A binder at this site had to cover exposed hydrophobic side chains while accommodating the acidic and basic residues around them, whose charges are costly to bury unpaired. The target was a hemerythrin-like domain-containing protein from Actinomycetes.

Target sequence: MTETPIDVVDELTADHRAALELLDEVIFSSDPQHRRDTVNTAIAEVVRHTVAEKVYLHPSMQSHLPDGDEAVQHDIAEHALLEQVMKDLGQVEVRDPEFHRLVEAMRKALREHAEHQEHHRFPHLREHVPAEELARLHAQVTHAKQAAPTRPHRDAPHAEPLHKTVDPGAGMVDRLRERLTARAHDDIDPEAIDQP

Starting minibinder, 81 residues: MSQKVVDFVAEQIKELGVEKTAKRLQLFKKAGRDAKAQAESPEEIEAAKDELIEKFMFVIDLPKEKREPVRQILREILAML

A model of the two together, with the target as the first chain:
Amino acid sequence: MTETPIDVVDELTADHRAALELLDEVIFSSDPQHRRDTVNTAIAEVVRHTVAEKVYLHPSMQSHLPDGDEAVQHDIAEHALLEQVMKDLGQVEVRDPEFHRLVEAMRKALREHAEHQEHHRFPHLREHVPAEELARLHAQVTHAKQAAPTRPHRDAPHAEPLHKTVDPGAGMVDRLRERLTARAHDDIDPEAIDQP
Amino acid sequence: MSQKVVDFVAEQIKELGVEKTAKRLQLFKKAGRDAKAQAESPEEIEAAKDELIEKFMFVIDLPKEKREPVRQILREILAML
Repeated sequence: MTETPIDVVDELTADHRAALELLDEVIFSSDPQHRRDTVNTAIAEVVRHTVAEKVYLHPSMQSHLPDGDEAVQHDIAEHALLEQVMKDLGQVEVRDPEFHRLVEAMRKALREHAEHQEHHRFPHLREHVPAEELARLHAQVTHAKQAAPTRPHRDAPHAEPLHKTVDPGAGMVDRLRERLTARAHDDIDPEAIDQP
Repeated sequence: MSQKVVDFVAEQIKELGVEKTAKRLQLFKKAGRDAKAQAESPEEIEAAKDELIEKFMFVIDLPKEKREPVRQILREILAML
């Protein structure tokens, strides 16, 4: 066996890196419209990421990790901190000095979340969760993301980026979370639920 | 390009890899060119460069003793624009 298939841990790790790169683009850009659009893209990616953790990963953590309930509570607390900064960003004009401070706060909080997960949570998951379940979770998260793209790209120029599917501002985080959570429930296989 | 700039880039490649290092430096250089193109005076150019350097310092998050040498390296990079 010379190769291990990509699993949900790899997928979630890639999410961290993609969102941090977007925040770097915001930090270095001088174009107000680009700064606003890019931060909204980053918010959508983080919300999509945290919904994926809540819907798909947390139940598996509770089922398989010895400390699963504590681990889920820790993740929920980190998500709440990130969500509050993102909500605050939605209330602040790009030209306000507070916008830059909040972008830096979001980047710091995201980096701390990523480091904790990548150095502690994710290795722990691979130790305790069966590899075939991690691969199945990856397939579910990938499917959900394909239905909710966050970035424009050449092969689908008419697809609406996720952040543009809801009204902007302070309520954007909650509206994105609600939309993505509802879509995730529609994707759950009803036949699997009916098993004895 | 001074040896200090070359050594700094090499260290960034060790930590981040070639692709991420190039992207971060491209973002920094683009921001420098944009600030130069938009500035209405030499004083605005220098203020924008100072601000940009501090943004990079925030992103890279170095130990205290390394900060001032790296600020000078970043200033040299912007001077090449």

All structures and outcomes here were computed predictions, and none was measured at the bench.

In the starting model, binder helices 2 and 3 met the target around its I27 and F28. Binder K23, R24 and D61 formed salt bridges with target E21, D24 and R111, respectively. Every replacement was made in the binder, and each candidate was compared with the reference, the best design up to that point.

## Candidate 1: I60->S

Predicted binding was greatly improved by I60->S. Neither side chain at this helix 3 position kept a contact with the target, so the effect was presumably indirect. Elsewhere, binder K23 gained a salt bridge with target E25, and the backbone of binder V59 gained a hydrogen bond to target R107. This candidate became the reference.

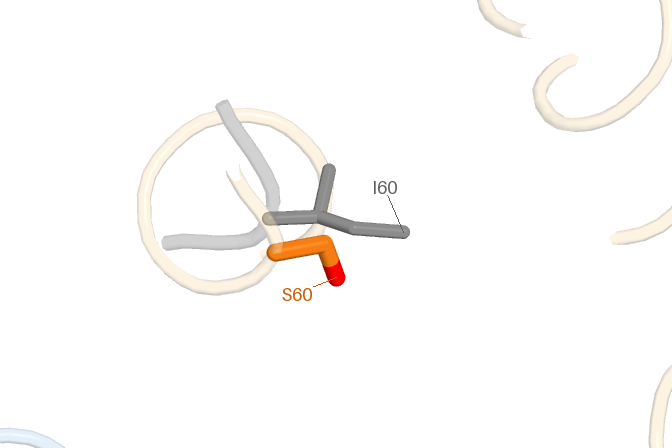
I60->S, with the old side chain gray and the new one orange; target residues, blue in other close-ups, are too distant to be drawn. In every panel, a dashed line is a polar contact in that particular model; the text goes by what most predictions agree on, which may be fewer bonds.

## Candidate 2: V59->K

V59->K was strongly disfavored by the calculation. The helix 3 valine had rested against target D24, F28 and R107, whereas lysine found no lasting partner and the binder adopted a different pose. A long, charged side chain probably could not fill a space suited to a compact hydrophobic one.

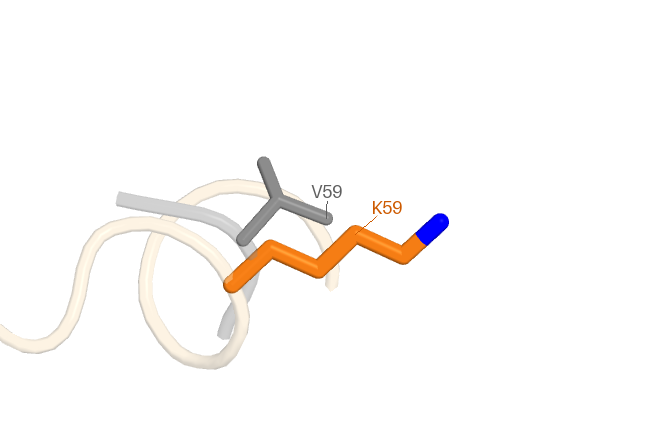
V59->K, with the old binder laid onto the new pose and no target residue near enough to draw.

## Candidate 3: R24->K + K55->R + F58->D

R24->K + K55->R + F58->D was predicted to weaken binding greatly. In the reference, binder R24 paired with target D24, binder K55 hydrogen-bonded to the backbone of target I27, and binder F58 covered target I27, E104 and R107. The candidate could not be placed reliably. Trading a ring for a carboxylate near target E104 was a plausible cause, though the replacements were not separated.

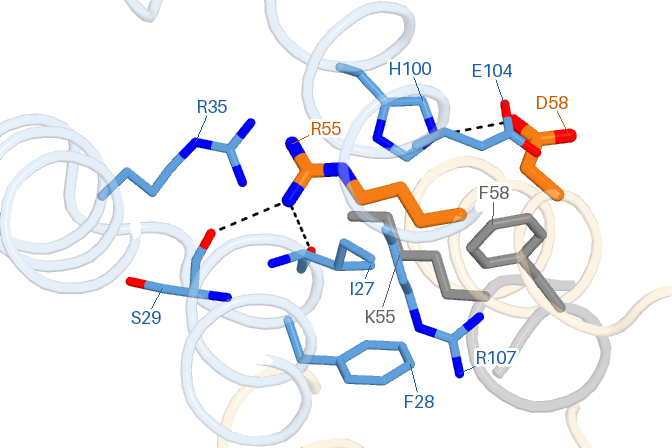
K55->R and F58->D beside target I27, F28, R35, H100, E104 and R107.

## Candidate 4: D34->T

With D34->T, predicted binding was essentially unchanged. Aspartate and threonine both only grazed target S30 from helix 2, which suggested that the charge mattered little at this edge. The reference kept D34.

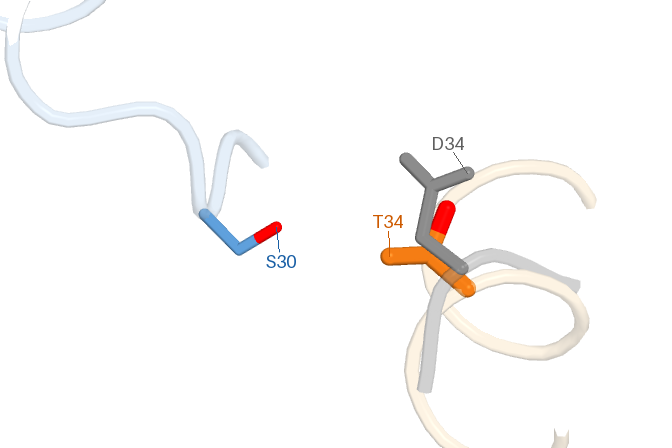
D34->T near target S30.

## Candidate 5: F58->A

F58->A was expected to reduce affinity sharply. The helix 3 ring had lain against target I27, E104 and R107, and without it the binder's placement became uncertain. Glutamate and arginine offer nonpolar surface along their stems, and a methyl group was probably too small to span these and the isoleucine.

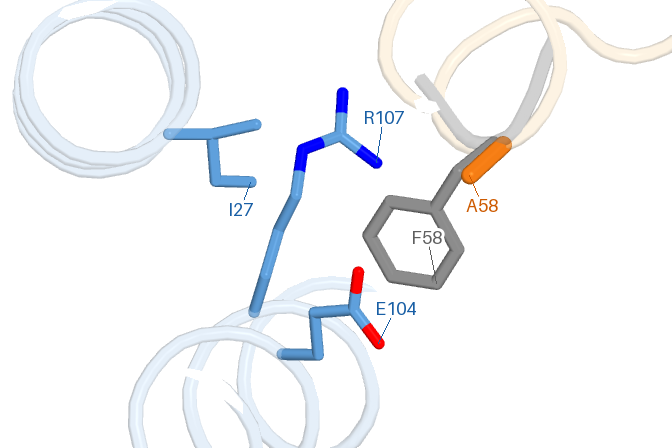
F58->A laid onto the earlier pose, with target I27, E104 and R107.

## Candidate 6: V59->E

V59->E was far inferior by the score. Valine had fitted among target D24, F28 and R107, but glutamate yielded no dependable complex. Repulsion from target D24 may have contributed. Since lysine had also fared badly, the likelier shared problem was a longer, charged side chain in a sheltered space.

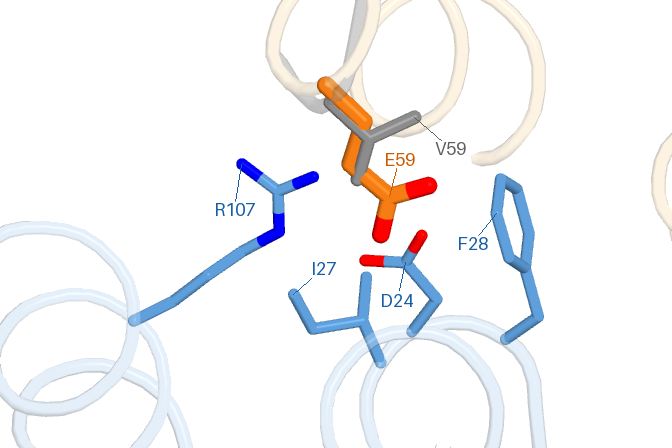
V59->E laid onto the earlier pose, with target D24, I27, F28 and R107.

## Candidate 7: Q38->T

The calculation was about neutral toward Q38->T. The helix 2 glutamine had brushed target S30, and threonine made no persistent contact, so that light touch appeared dispensable. The replacement was not carried forward.

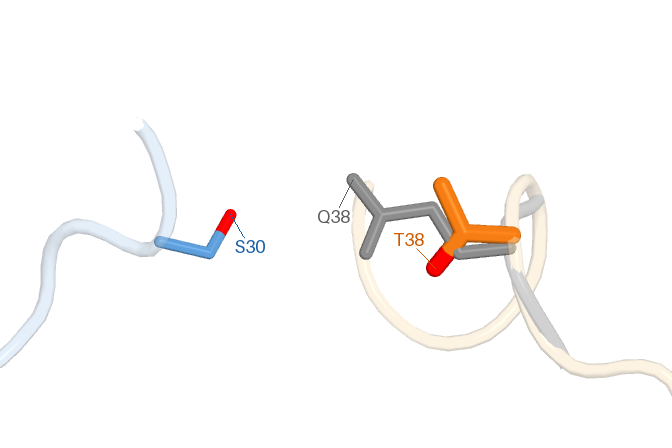
Q38->T near target S30.

## Candidate 8: A31->L + Q38->F + F58->Y

Predicted binding was greatly reduced by A31->L + Q38->F + F58->Y. Binder A31 had sat against target F28, binder Q38 near target S30, and binder F58 across target I27, E104 and R107. With these side chains enlarged, no reliable arrangement emerged. Leucine may have crowded the target's ring, or the tyrosine hydroxyl may have fitted poorly, but no replacement could be singled out.

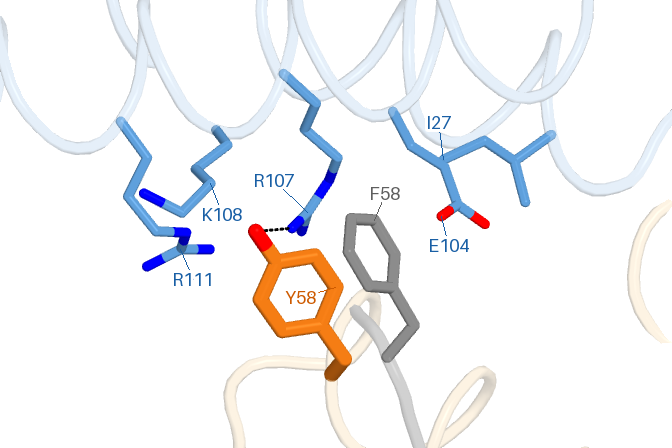
F58->Y with target I27, E104, R107, K108 and R111.

## Candidate 9: L52->E

L52->E was predicted to weaken binding severely. The helix 3 leucine had only skimmed target F28 in the reference, yet glutamate left the binding mode unresolved. So light a contact did not explain the loss. A charge beside the hydrophobic patch, or disturbed packing within the binder, might have been responsible.

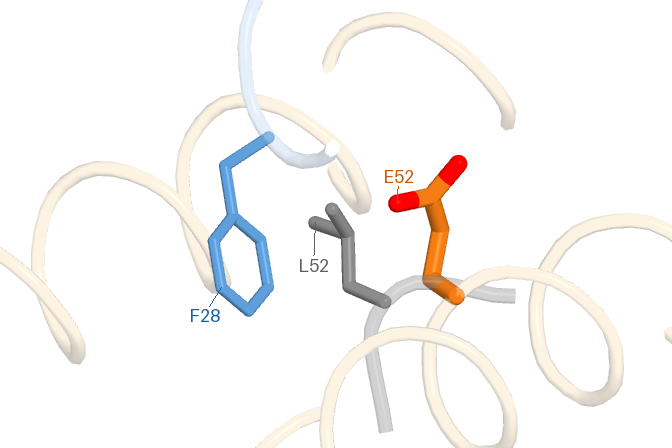
L52->E beside target F28.

## Candidate 10: R24->N + K55->F + F58->N

The calculation strongly disfavored R24->N + K55->F + F58->N. These positions lost their contacts around target D24 and I27, and the binder moved to another surface. There its N24 met target G171, M172 and R175, its F55 lay among residues including target V51 and Y56, and its N58 touched target V51. The move probably reflected a lost hold on the original site.

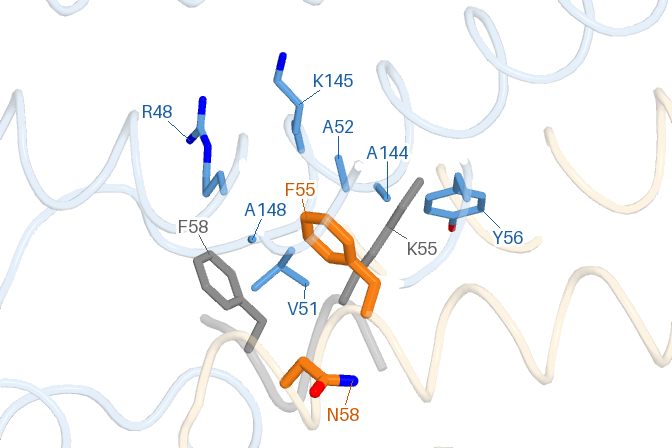
K55->F and F58->N, with the old binder laid onto the new pose near target R48, V51, A52, Y56, A144 and K145.

## Candidate 11: F56->Y

F56->Y was inferior by the score. Both rings leaned on target F28 from helix 3, so the contacts did not account for the difference. The added hydroxyl may have been costly to remove from water.

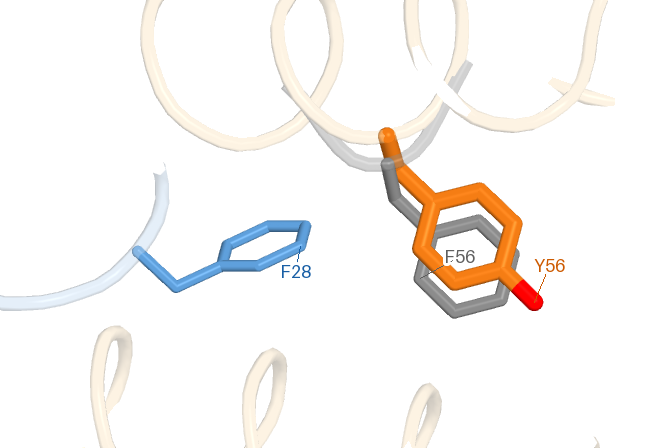
F56->Y against target F28.

## Candidate 12: L25->F

L25->F was expected to enhance affinity. Neither residue at this helix 2 position engaged the target consistently, leaving no direct explanation. The larger ring may have filled out the binder's own core and steadied the helix. The new reference carried F25 along with S60.

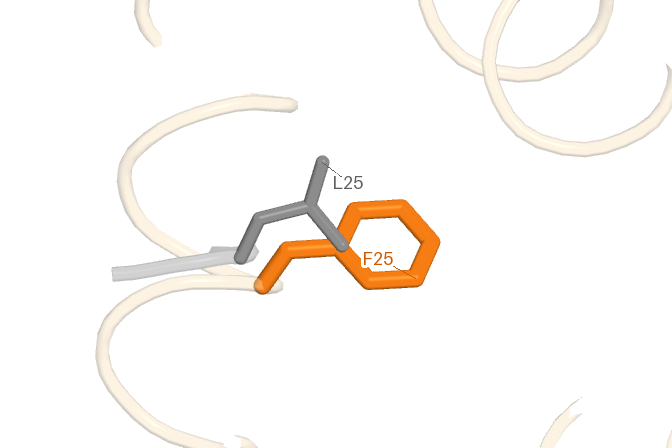
L25->F, with no target residue close enough to be drawn.

## Candidate 13: K55->R

K55->R greatly reduced predicted binding. Like lysine, arginine reached from helix 3 across target I27, F28 and H100 and hydrogen-bonded to the backbone of that isoleucine. It also brought positive charge close to target R35, which the reference lysine did not. Repulsion was a reasonable inference, perhaps compounded by the bulkier guanidinium group.

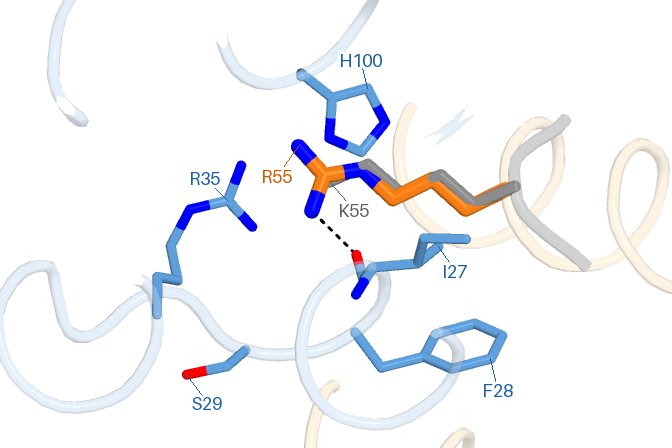
K55->R with target I27, F28, S29, R35 and H100.

## Candidate 14: R24->I + K55->R + I73->V

R24->I + K55->R + I73->V was disfavored by the calculation. Binder position 24 exchanged its salt bridge with target D24 for a nonpolar contact with target F28, and no longer held a like charge near target R107. Binder R55 again approached target R35, while position 73 in helix 4 had no regular target contact before or after. The loss was smaller than with K55->R alone, suggesting partial compensation by one or both companions.

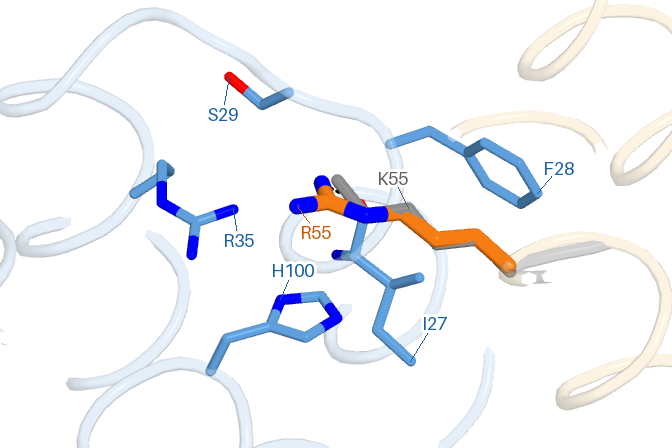
K55->R in this combination, with target I27, F28, S29, R35 and H100.

## Candidate 15: K20->E + L27->G + E65->S

K20->E + L27->G + E65->S was expected to reduce affinity greatly. Binder K20 had been near the like charge of target R17, binder L27 had covered target D24, E25 and F28, and binder E65 had lacked a stable target partner. The candidate had no trustworthy placement. Glycine removes packing surface and tends to destabilize helices, making L27->G the leading suspect, although it was not tested alone.

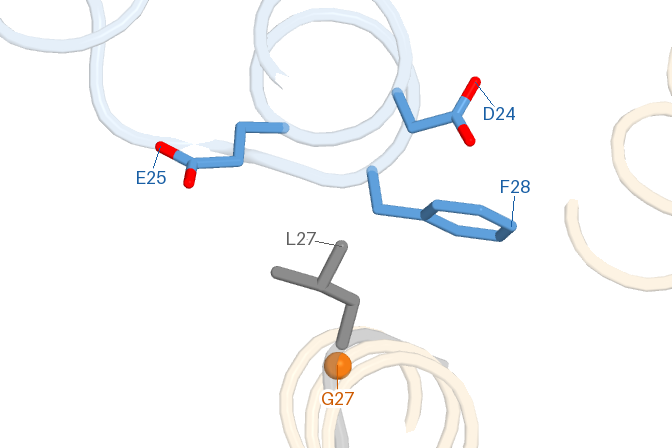
L27->G laid onto the earlier pose, with target D24, E25 and F28.

## Candidate 16: R24->I + K29->L + S60->I

R24->I + K29->L + S60->I was predicted to strengthen binding. Binder I24 only grazed target D24, giving up both the salt bridge and the like charge near target R107. Binder positions 29 and 60 made no lasting target contact in either form. Elsewhere, binder K23 gained contact with target E21, binder F56 lost contact with target F28, and binder K20 lay near target R107 instead of R17.

Relief of repulsion at position 24 or better internal packing could have helped, but neither was isolated. The return of I60 showed that serine was not required in this setting. All three replacements entered the reference.

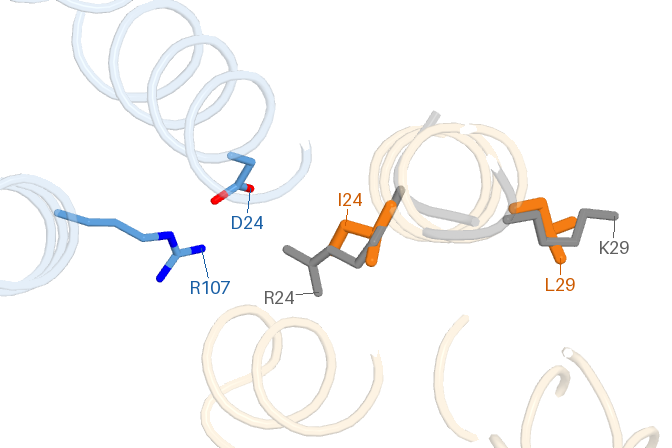
R24->I and K29->L, with target D24 and R107.

## Candidate 17: L52->Y + F58->R + V59->D

By the score, L52->Y + F58->R + V59->D was far inferior. Binder L52 had lightly touched target F28, while binder F58 and V59 had together covered target D24, I27, F28, E104 and R107. No convincing complex was obtained. Placing charges at both central positions probably spoiled the hydrophobic contact, consistent with the earlier single replacements there.

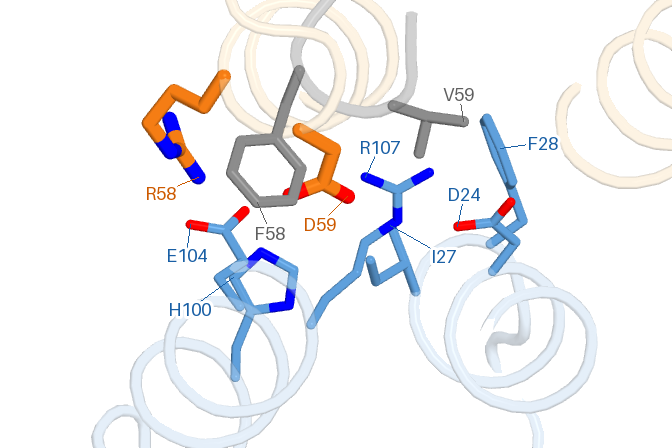
V59->D and F58->R laid onto the earlier pose, with target D24, I27, F28, H100, E104 and R107.

## The final reference

Candidate 16 was the best design overall. It differed from the start by R24->I + L25->F + K29->L, with greatly improved predicted binding and a confidently modelled interface.

Final sequence: MSQKVVDFVAEQIKELGVEKTAKIFQLFLKAGRDAKAQAESPEEIEAAKDELIEKFMFVIDLPKEKREPVRQILREILAML

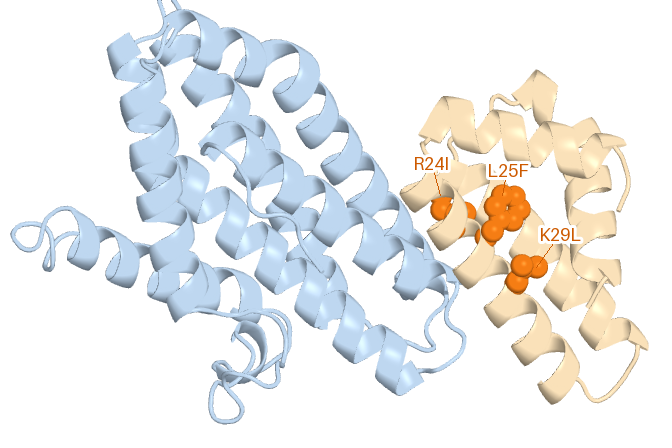
The whole final complex, with the target pale blue, the binder pale orange and side chains that differ from the start as orange spheres.

## What the predictions favored

The predictions favored a close-fitting nonpolar cover for target I27 and F28. On binder helix 3, this meant phenylalanine at 58 and a compact hydrophobic residue, valine, at 59, whose backbone also hydrogen-bonded to target R107. Lysine was preferred to arginine at binder position 55, where it reached the backbone of target I27. From helix 2, binder L27, F28 and A31 surrounded the target's F28, and binder K23 paired with target E25.

The best design did without the salt bridge from binder position 24, and carried hydrophobic residues at 24, 25 and 29, although only F25 was favored in isolation. Binder positions 34 and 38 tolerated threonine. The calculations argued against either charge at binder position 59, glutamate at 52, loss of the ring at 58, a hydroxyl on the ring at 56, and arginine near target R35. Less directly, they also warned against stripping the side chain from binder position 27 or enlarging that at 31.